# Minibinder design review: a bacterial MmcQ/YjbR family protein

The target is a bacterial DNA-binding protein of the MmcQ/YjbR family.

Target sequence: MSRKGEQVMEQLLAAALKYPGAHEDHPWGETVVKVKGKIFLFLSLLGRSDGGAFFGCSMKLPHSRGSALMLLPFVHPMAYGLGKSGWVSARFKKGDVPPLPLLLQWLDESYRAVAPKKLVATLSPGARSASTSSRRRPR

Starting binder sequence: MTEKEIKELFEKIKEKFPERKLEIEFEEGGEFYVFDKDEGPLASFTDYDEDYIKEKFDKYVKYLEQ

Folding the sequences together gives this model.
């Protein structure tokens, strides 16, 4: 994994930990971020020799899953049970620079899909989709 | 290890923690995942290395027992 790729994953983890009620855990030794006992970010540092075949993350994307799988070559479906729940995996090779702005948008979607509605309600409006209709509109 | 042997180890963990909704899924190319239907994805594996798999399963058992 390149230094840029490592930095992106570290930034994604740091952003996840700023969400209300978020905490880091390592149930199988890999890093997850949970809210109220449910995972909304899974970080995978998979590799045979310290950076092997790929690295990446998995998130729950009930809204973006379909288009992400269709349009993005680094997006892969999760196994049967998780795929039905909207989970996808983003996988990157050594040397790739993951698209942090997109992953941060997905992180927000994943948190909103996983966390209790009470906690989601505490998020600032700016953390939601850019398409919210409460914004002023001419461009 | 073989896929069958991995499934056998996994079933022992499932039996030990029946309240959890643990699942295992194998993909082509020698990858497999362990997840909980309620909690989410827990582990991913890129090959069937016996020592690594047993180490990770042991870590999870210890995690659940704390």
């Amino acid at each position: 994994m390149s230094r840029k790729g490592e930095q992106v994953m570290e930034q994604l983890l740091a952003a996840a930990l700023k969400y209300p009620g978020a905490h880091e855990d390592h149930p199988w030794g890999e890093t997850v971020v949970k809210v109220k006992g449910k995972i909304f970010l899974f970080l995978s540092l998979l590799g045979r020799s310290d950076g092997g075949a790929f690295f990446g993350c998995s998130m729950k994307l009930p809204h973006s899953r379909g288009s992400a799988l269709m349009l993005l070559p680094f997006v892969h479906p999760m196994a049967y049970g998780l795929g039905k729940s909207g989970w996808v995996s983003a996988r990157f090779k050594k040397g790739d620079v993951p698209p942090l702005p997109l992953l941060l948008q997905w992180l927000d979607e994943s948190y909103r899909a996983v966390a209790p509605k009470k906690l989601v309600a505490t998020l600032s409006p700016g953390a939601r989709s850019a398409s919210t209709s409460s914004r002023r509109r001419p461009r | 290890m073989t896929e069958k042997e991995i499934k056998e180890l996994f079933e022992k963990i499932k039996e030990k923690f029946p309240e959890r909704k643990l699942e295992i899924e194998f993909e082509e190319g020698g990858e497999f995942y362990v997840f909980d239907k309620d909690e989410g994805p827990l582990a991913s594996f890129t090959d069937y290395d016996e020592d690594y798999i047993k180490e990770k399963f042991d870590k999870y058992v210890k995690y659940l027992e704390q």

Every structure and every effect on binding described here is a computed prediction, not a measurement.

## Round 1: A43Y

A43Y scores below the parent, here the starting design. Binder Ala43, in the third strand, rests against target Trp28. With tyrosine there, the binder cannot be placed reliably, so its new contacts are unknown. The ring may be too large for a space that suits a methyl group.

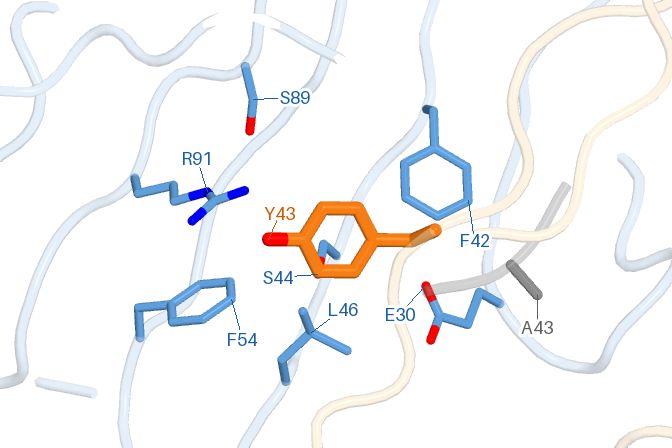
A43Y overlaid on the parent's pose near target Glu30, Phe42 and Phe54, with the old side chain gray, the new one orange and target residues blue. In every panel, a dashed line is a polar contact in that particular model; the text goes by what most predictions agree on, which may be fewer bonds.

## Round 2: F35W and F57Y

With F35W and F57Y, the design scores about level with the parent, and neither is kept. In the binder's second strand, Trp35 covers target Gly81 and Leu82 as phenylalanine does. In its second helix, Tyr57 only grazes target Trp28, which Phe57 packs against. Binder Phe10 now reaches that tryptophan and binder Pro41 meets target Ile39, so gains and losses may cancel.

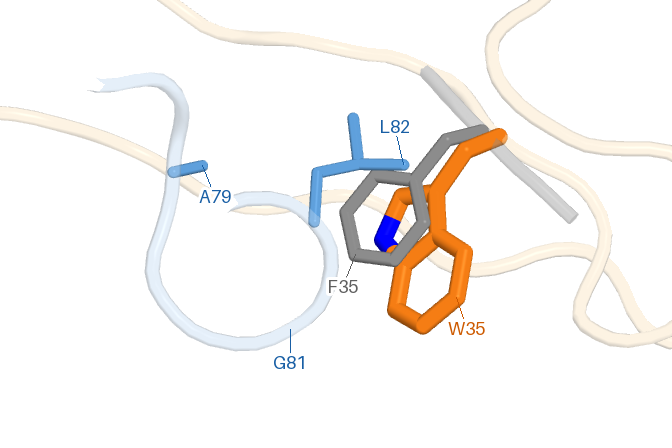
F35W beside target Ala79, Gly81 and Leu82.

## Round 3: E25F, E39K and Y60K

E25F, E39K and Y60K together score far below the parent. In the parent, binder Glu25 lies against target Ala79 and Tyr80, binder Glu39 forms a salt bridge with target Lys34, and binder Tyr60 covers target Pro27 and Trp28. The variant has no dependable placement. Repulsion from Lys34 and the loss of an aromatic ring are both plausible causes, but no replacement is isolated.

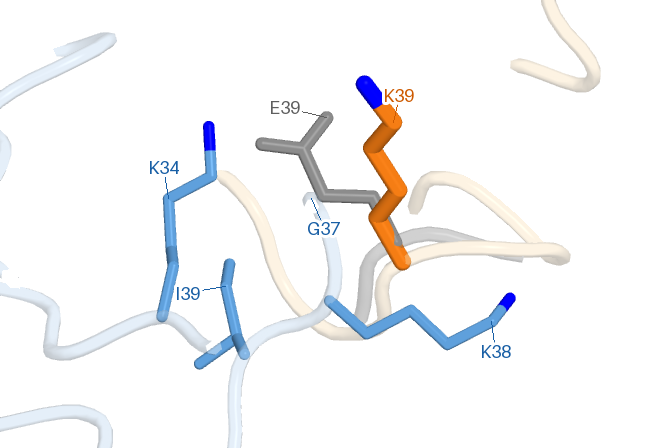
E39K overlaid on the parent's pose, with target Lys34, Lys38 and Ile39.

## Round 4: L42I and D47E

The pair L42I and D47E scores far below the parent. Binder Leu42, in the third strand, contacts target Pro27 and Trp28, while the binder's loop residue Asp47 pairs with target Arg48. Both replacements look conservative, yet the predicted complex becomes uncertain. Branching nearer the backbone could spoil the packing, or a longer acid could misplace the charge.

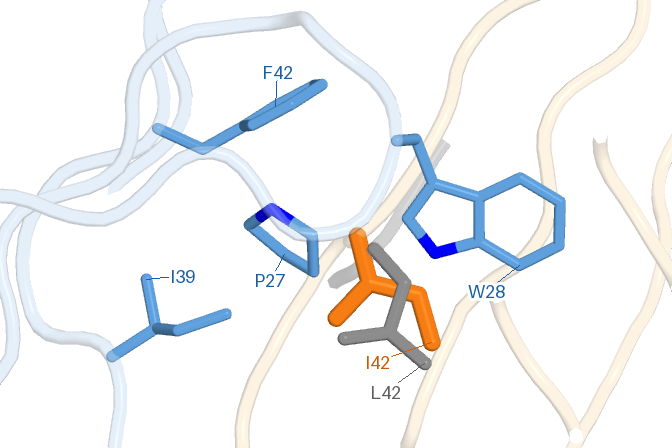
L42I among target Pro27, Trp28, Ile39 and Phe42.

## Round 5: Y33F and L42I

Combining Y33F with L42I also scores far below the parent. Y33F removes the hydroxyl from a second-strand residue that hydrogen-bonds to target Arg91, and again no trustworthy arrangement emerges. L42I is common to this round and the previous one, which makes it the natural suspect, although it is never tested alone.

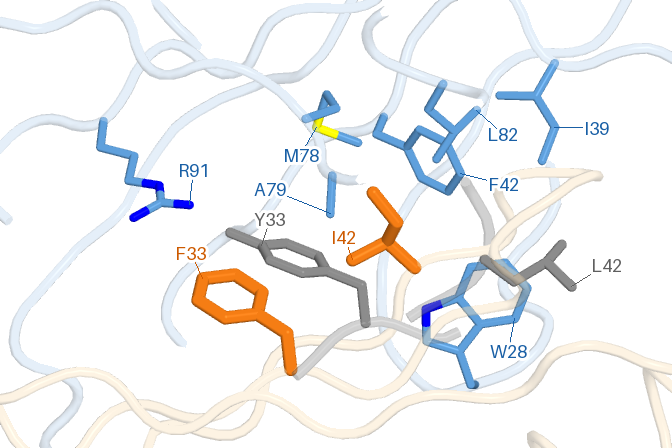
L42I and Y33F, with target residues including Trp28, Met78 and Arg91.

## Round 6: E39Y and P41L

E39Y with P41L scores far below the parent. Binder Pro41, in the third strand, sits against a hydrophobic cluster of target Phe42, Leu82 and Trp87. Leucine is hydrophobic too, but differs in shape and frees the backbone, while E39Y gives up the charge that pairs with target Lys34. The variant's position is too uncertain to show which matters.

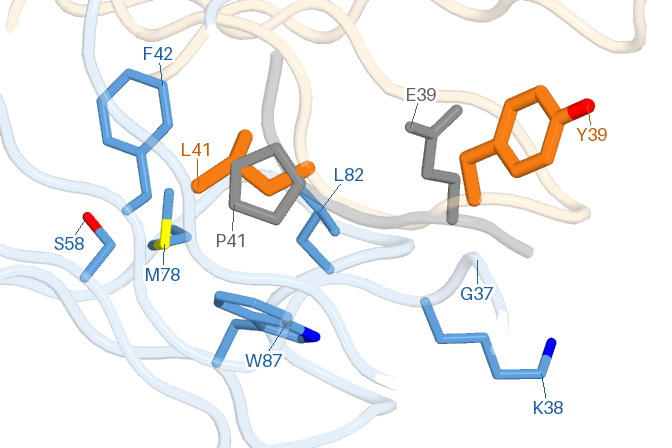
P41L and E39Y, with target residues including Lys38, Phe42, Leu82 and Trp87.

## Round 7: E27K, E31K and A43V

The variant carrying E27K, E31K and A43V scores below the parent and has no reliable binding geometry. Binder Glu27 only brushes the target, but binder Glu31 contacts target Phe54 and forms a salt bridge with target Arg91, which lysine would be expected to repel. Valine may also crowd position 43, in keeping with round 1.

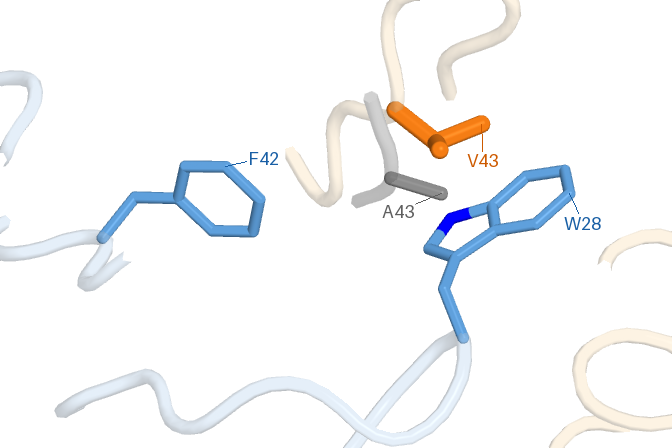
A43V next to target Trp28 and Phe42.

## Round 8: D38P

On its own, D38P scores below the parent. Binder Asp38 sits in the loop before the third strand and makes a backbone hydrogen bond to target Lys38. Proline lacks an amide hydrogen and restricts the backbone, so it may disrupt that bond or the turn. The prediction is too uncertain to confirm either.

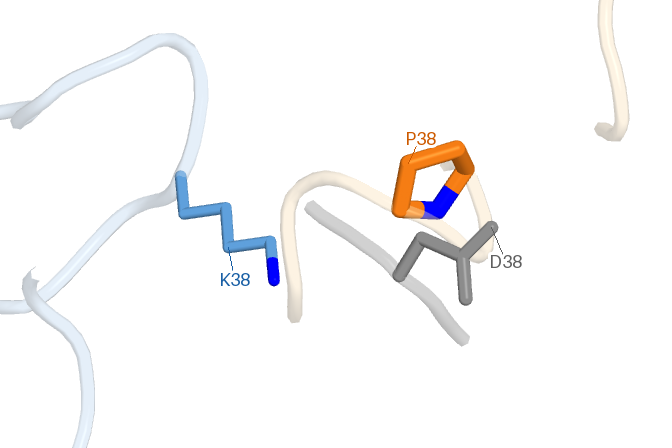
D38P beside target Lys38.

## Round 9: E39R, S44P and Y63W

Together, E39R, S44P and Y63W score far below the parent, leaving no convincing placement. Arginine puts a positive charge where binder Glu39 pairs with target Lys34. Binder Ser44 has little target contact, but proline could distort its strand. Binder Tyr63, in the second helix, touches target Pro27 and hydrogen-bonds to target Asp25, a geometry tryptophan may not reproduce. Any of these could contribute.

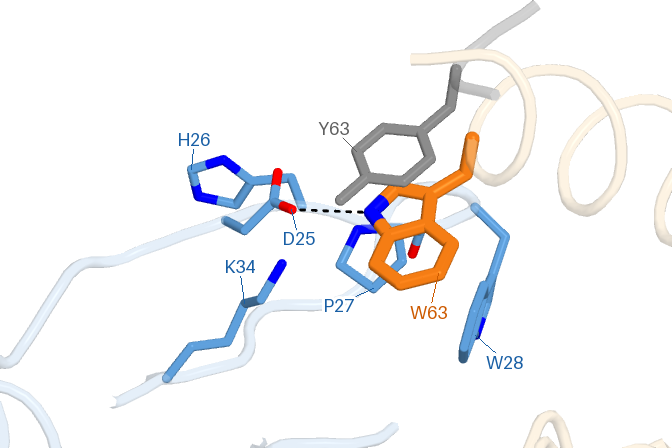
Y63W near target Asp25, Pro27, Trp28 and Lys34.

## Round 10: T46Q

T46Q scores about the same as the parent, which is still the starting design. Binder Thr46, in the loop after the third strand, touches target Leu46 and Phe54. Glutamine retains only the Phe54 contact, suggesting some tolerance at this position. The replacement is not kept.

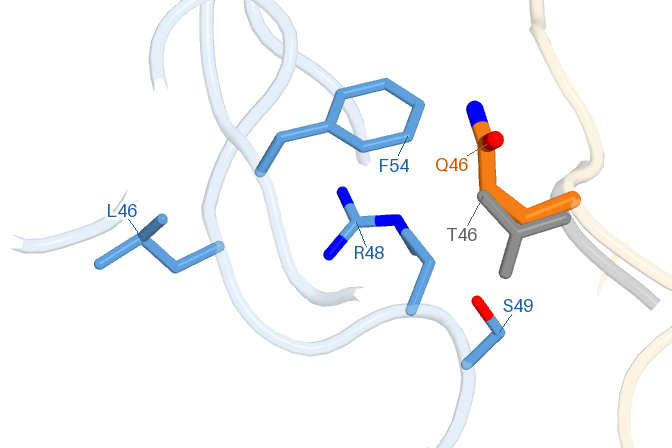
T46Q with target Leu46, Arg48, Ser49 and Phe54.

## Round 11: F35Y

F35Y scores above the parent and is carried forward. Binder Tyr35 stays against target Leu82 but loses phenylalanine's contact with target Gly81, and binder Ser44 gains a backbone hydrogen bond to target Glu30. The added hydroxyl has no evident bonding partner, so the local contacts do not explain the gain. Since tryptophan brings no net benefit in round 2, a small shift in seating seems likelier than an effect of size.

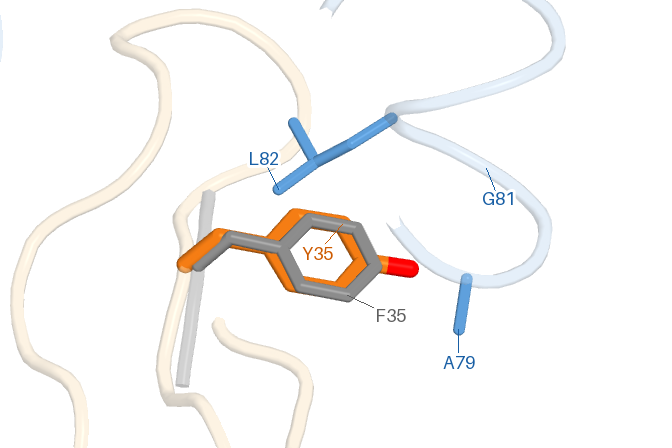
F35Y beside target Ala79, Gly81 and Leu82.

## Round 12: Y33E and Y52K

With Y33E and Y52K, the design scores above the parent and takes its place. Binder Tyr33 touches target Met78 and hydrogen-bonds to target Arg91; Glu33 instead lies along target Met78 and Ala79 and bonds to the Ala79 backbone. Nearby, binder Glu25 gains hydrogen bonds to the backbone of target Tyr80 and Gly81, and binder Tyr35 reaches Gly81. These target residues begin a helix, where exposed amides generally suit acidic side chains.

In exchange, binder Glu27 loses a salt bridge to target Arg91, and binder Ser44 loses its contacts with target Glu30 and Phe42. Neither residue at binder position 52 steadily touches the target here, so Y33E is the likelier contributor, though it is not isolated.

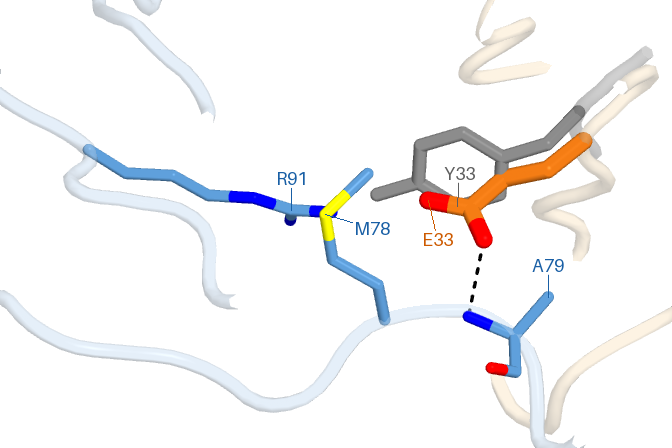
Y33E with target Met78, Ala79 and Arg91.

## Round 13: E33Q, E39P and F57H

The combination of E33Q, E39P and F57H scores far below the parent. Binder Gln33 loses the hydrogen bond to target Ala79, and binder His57 leaves target Trp28, although binder Lys59 moves against that ring. Binder Pro39 keeps the backbone pairing with target Ile39 but not the salt bridge to target Lys34. Binder Tyr35, Asp38 and Pro41 also lose their hold on target Gly81, Lys38 and Phe42, respectively. The losses are too widespread to assign to one replacement.

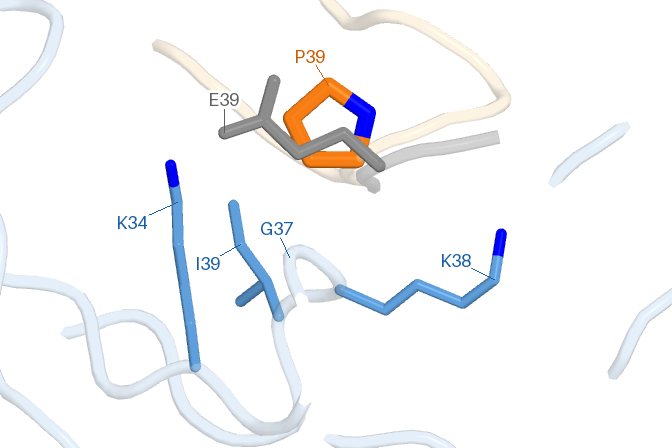
E39P near target Lys34, Gly37, Lys38 and Ile39.

## Round 14: D38F, Y60Q and Y63V

D38F, Y60Q and Y63V jointly score below the parent. Binder Phe38 lacks the backbone bond to target Lys38. Binder Gln60 still touches target Trp28 and adds a hydrogen bond to it, but no longer covers target Pro27. Binder Val63 loses tyrosine's contacts with target Asp25 and Pro27, and binder Phe45 comes away from Trp28. Thinner aromatic packing around this target loop plausibly contributes to the drop.

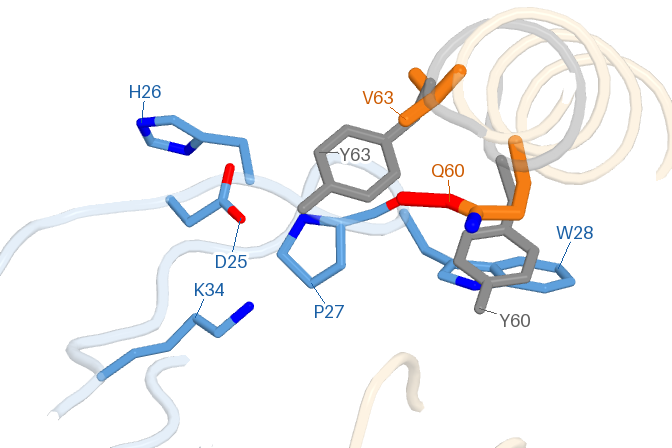
Y60Q and Y63V by target Asp25, Pro27, Trp28 and Lys34.

## Round 15: E27L, E39I and T46P

The variant carrying E27L, E39I and T46P scores above the parent, and all three are kept. In the binder's first strand, Leu27 settles against target Ala79, which glutamate hardly reaches. Binder Ile39 retains the packing and backbone pairing with target Ile39. Its branched side chain suits a strand, and the salt bridge to target Lys34 proves dispensable in this combination.

Where this parent's Thr46 touches only target Leu46, Pro46 also meets target Arg48 and Phe54 and makes a backbone hydrogen bond to Arg48, perhaps by stiffening the loop. Binder Ser44 regains its bond to target Glu30 and touches target Leu46, while binder Lys56 stops packing against target Trp28. The credit cannot be divided among the replacements.

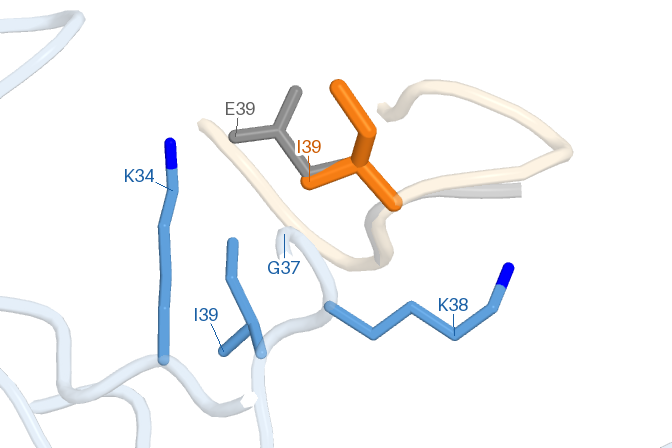
E39I near target Lys34, Gly37, Lys38 and Ile39.

## Round 16: E28P

E28P scores roughly even with the parent and is not adopted. Neither glutamate nor proline at this binder loop position makes lasting contact with the target, which probably explains the tolerance.

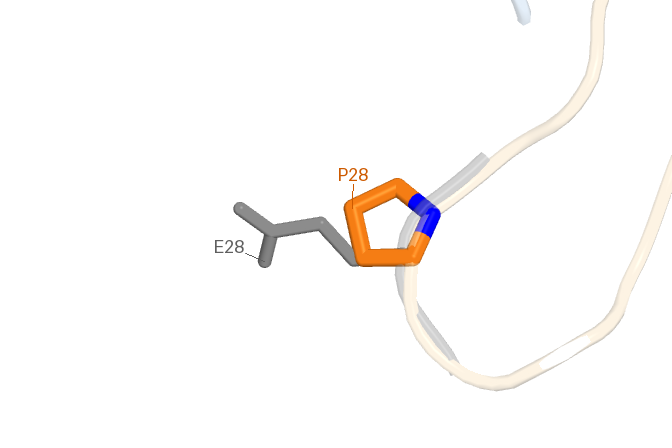
E28P, with no target residue close enough to be drawn.

## The resulting design

The best design comes from round 15 and scores far above the start, with a confidently predicted interface. It carries E27L, Y33E, F35Y, E39I, T46P and Y52K.

Final binder sequence: MTEKEIKELFEKIKEKFPERKLEIEFLEGGEFEVYDKDIGPLASFPDYDEDKIKEKFDKYVKYLEQ

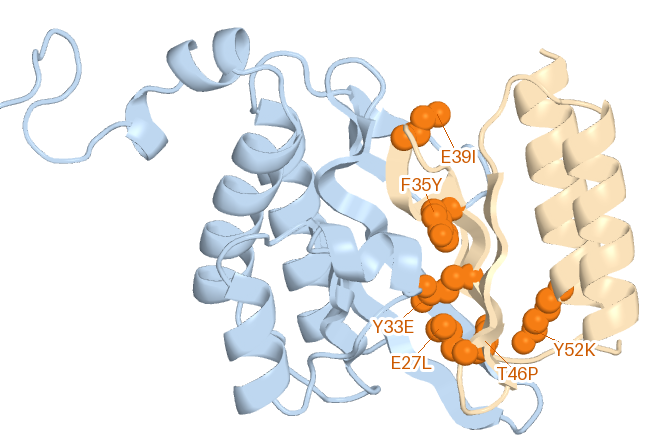
The final complex, with the target pale blue, the binder pale orange and side chains that differ from the start as orange spheres.

## What this target wants from a binder

The predictions favor a hydrophobic, largely aromatic surround for target Trp28, supplied by binder Val34, Leu42, Ala43, Phe45, Phe57 and Tyr60, with binder Tyr63 bonding to target Asp25 and Lys34. They also favor backbone pairing between binder position 39 and target Ile39, and compact nonpolar contacts: binder Pro41 against target Phe42, Leu82 and Trp87, and binder Pro46 against target Leu46, Arg48 and Phe54.

Along target Met78 to Leu82, the favored binder offers Glu25 and Glu33 to the backbone, with Leu27 and Tyr35 packing alongside. Elsewhere, binder Glu31 and Lys56 complement the charges of target Arg91 and Glu30.

The clearest things to avoid in the binder are a bulky residue at 43 and proline at 38, each tested alone. On the weaker evidence of combined replacements, the predictions also favor keeping Leu42 and Pro41, avoiding positive charge at 31 and 39 and proline at 44, and preserving the aromatic residues at 57, 60 and 63.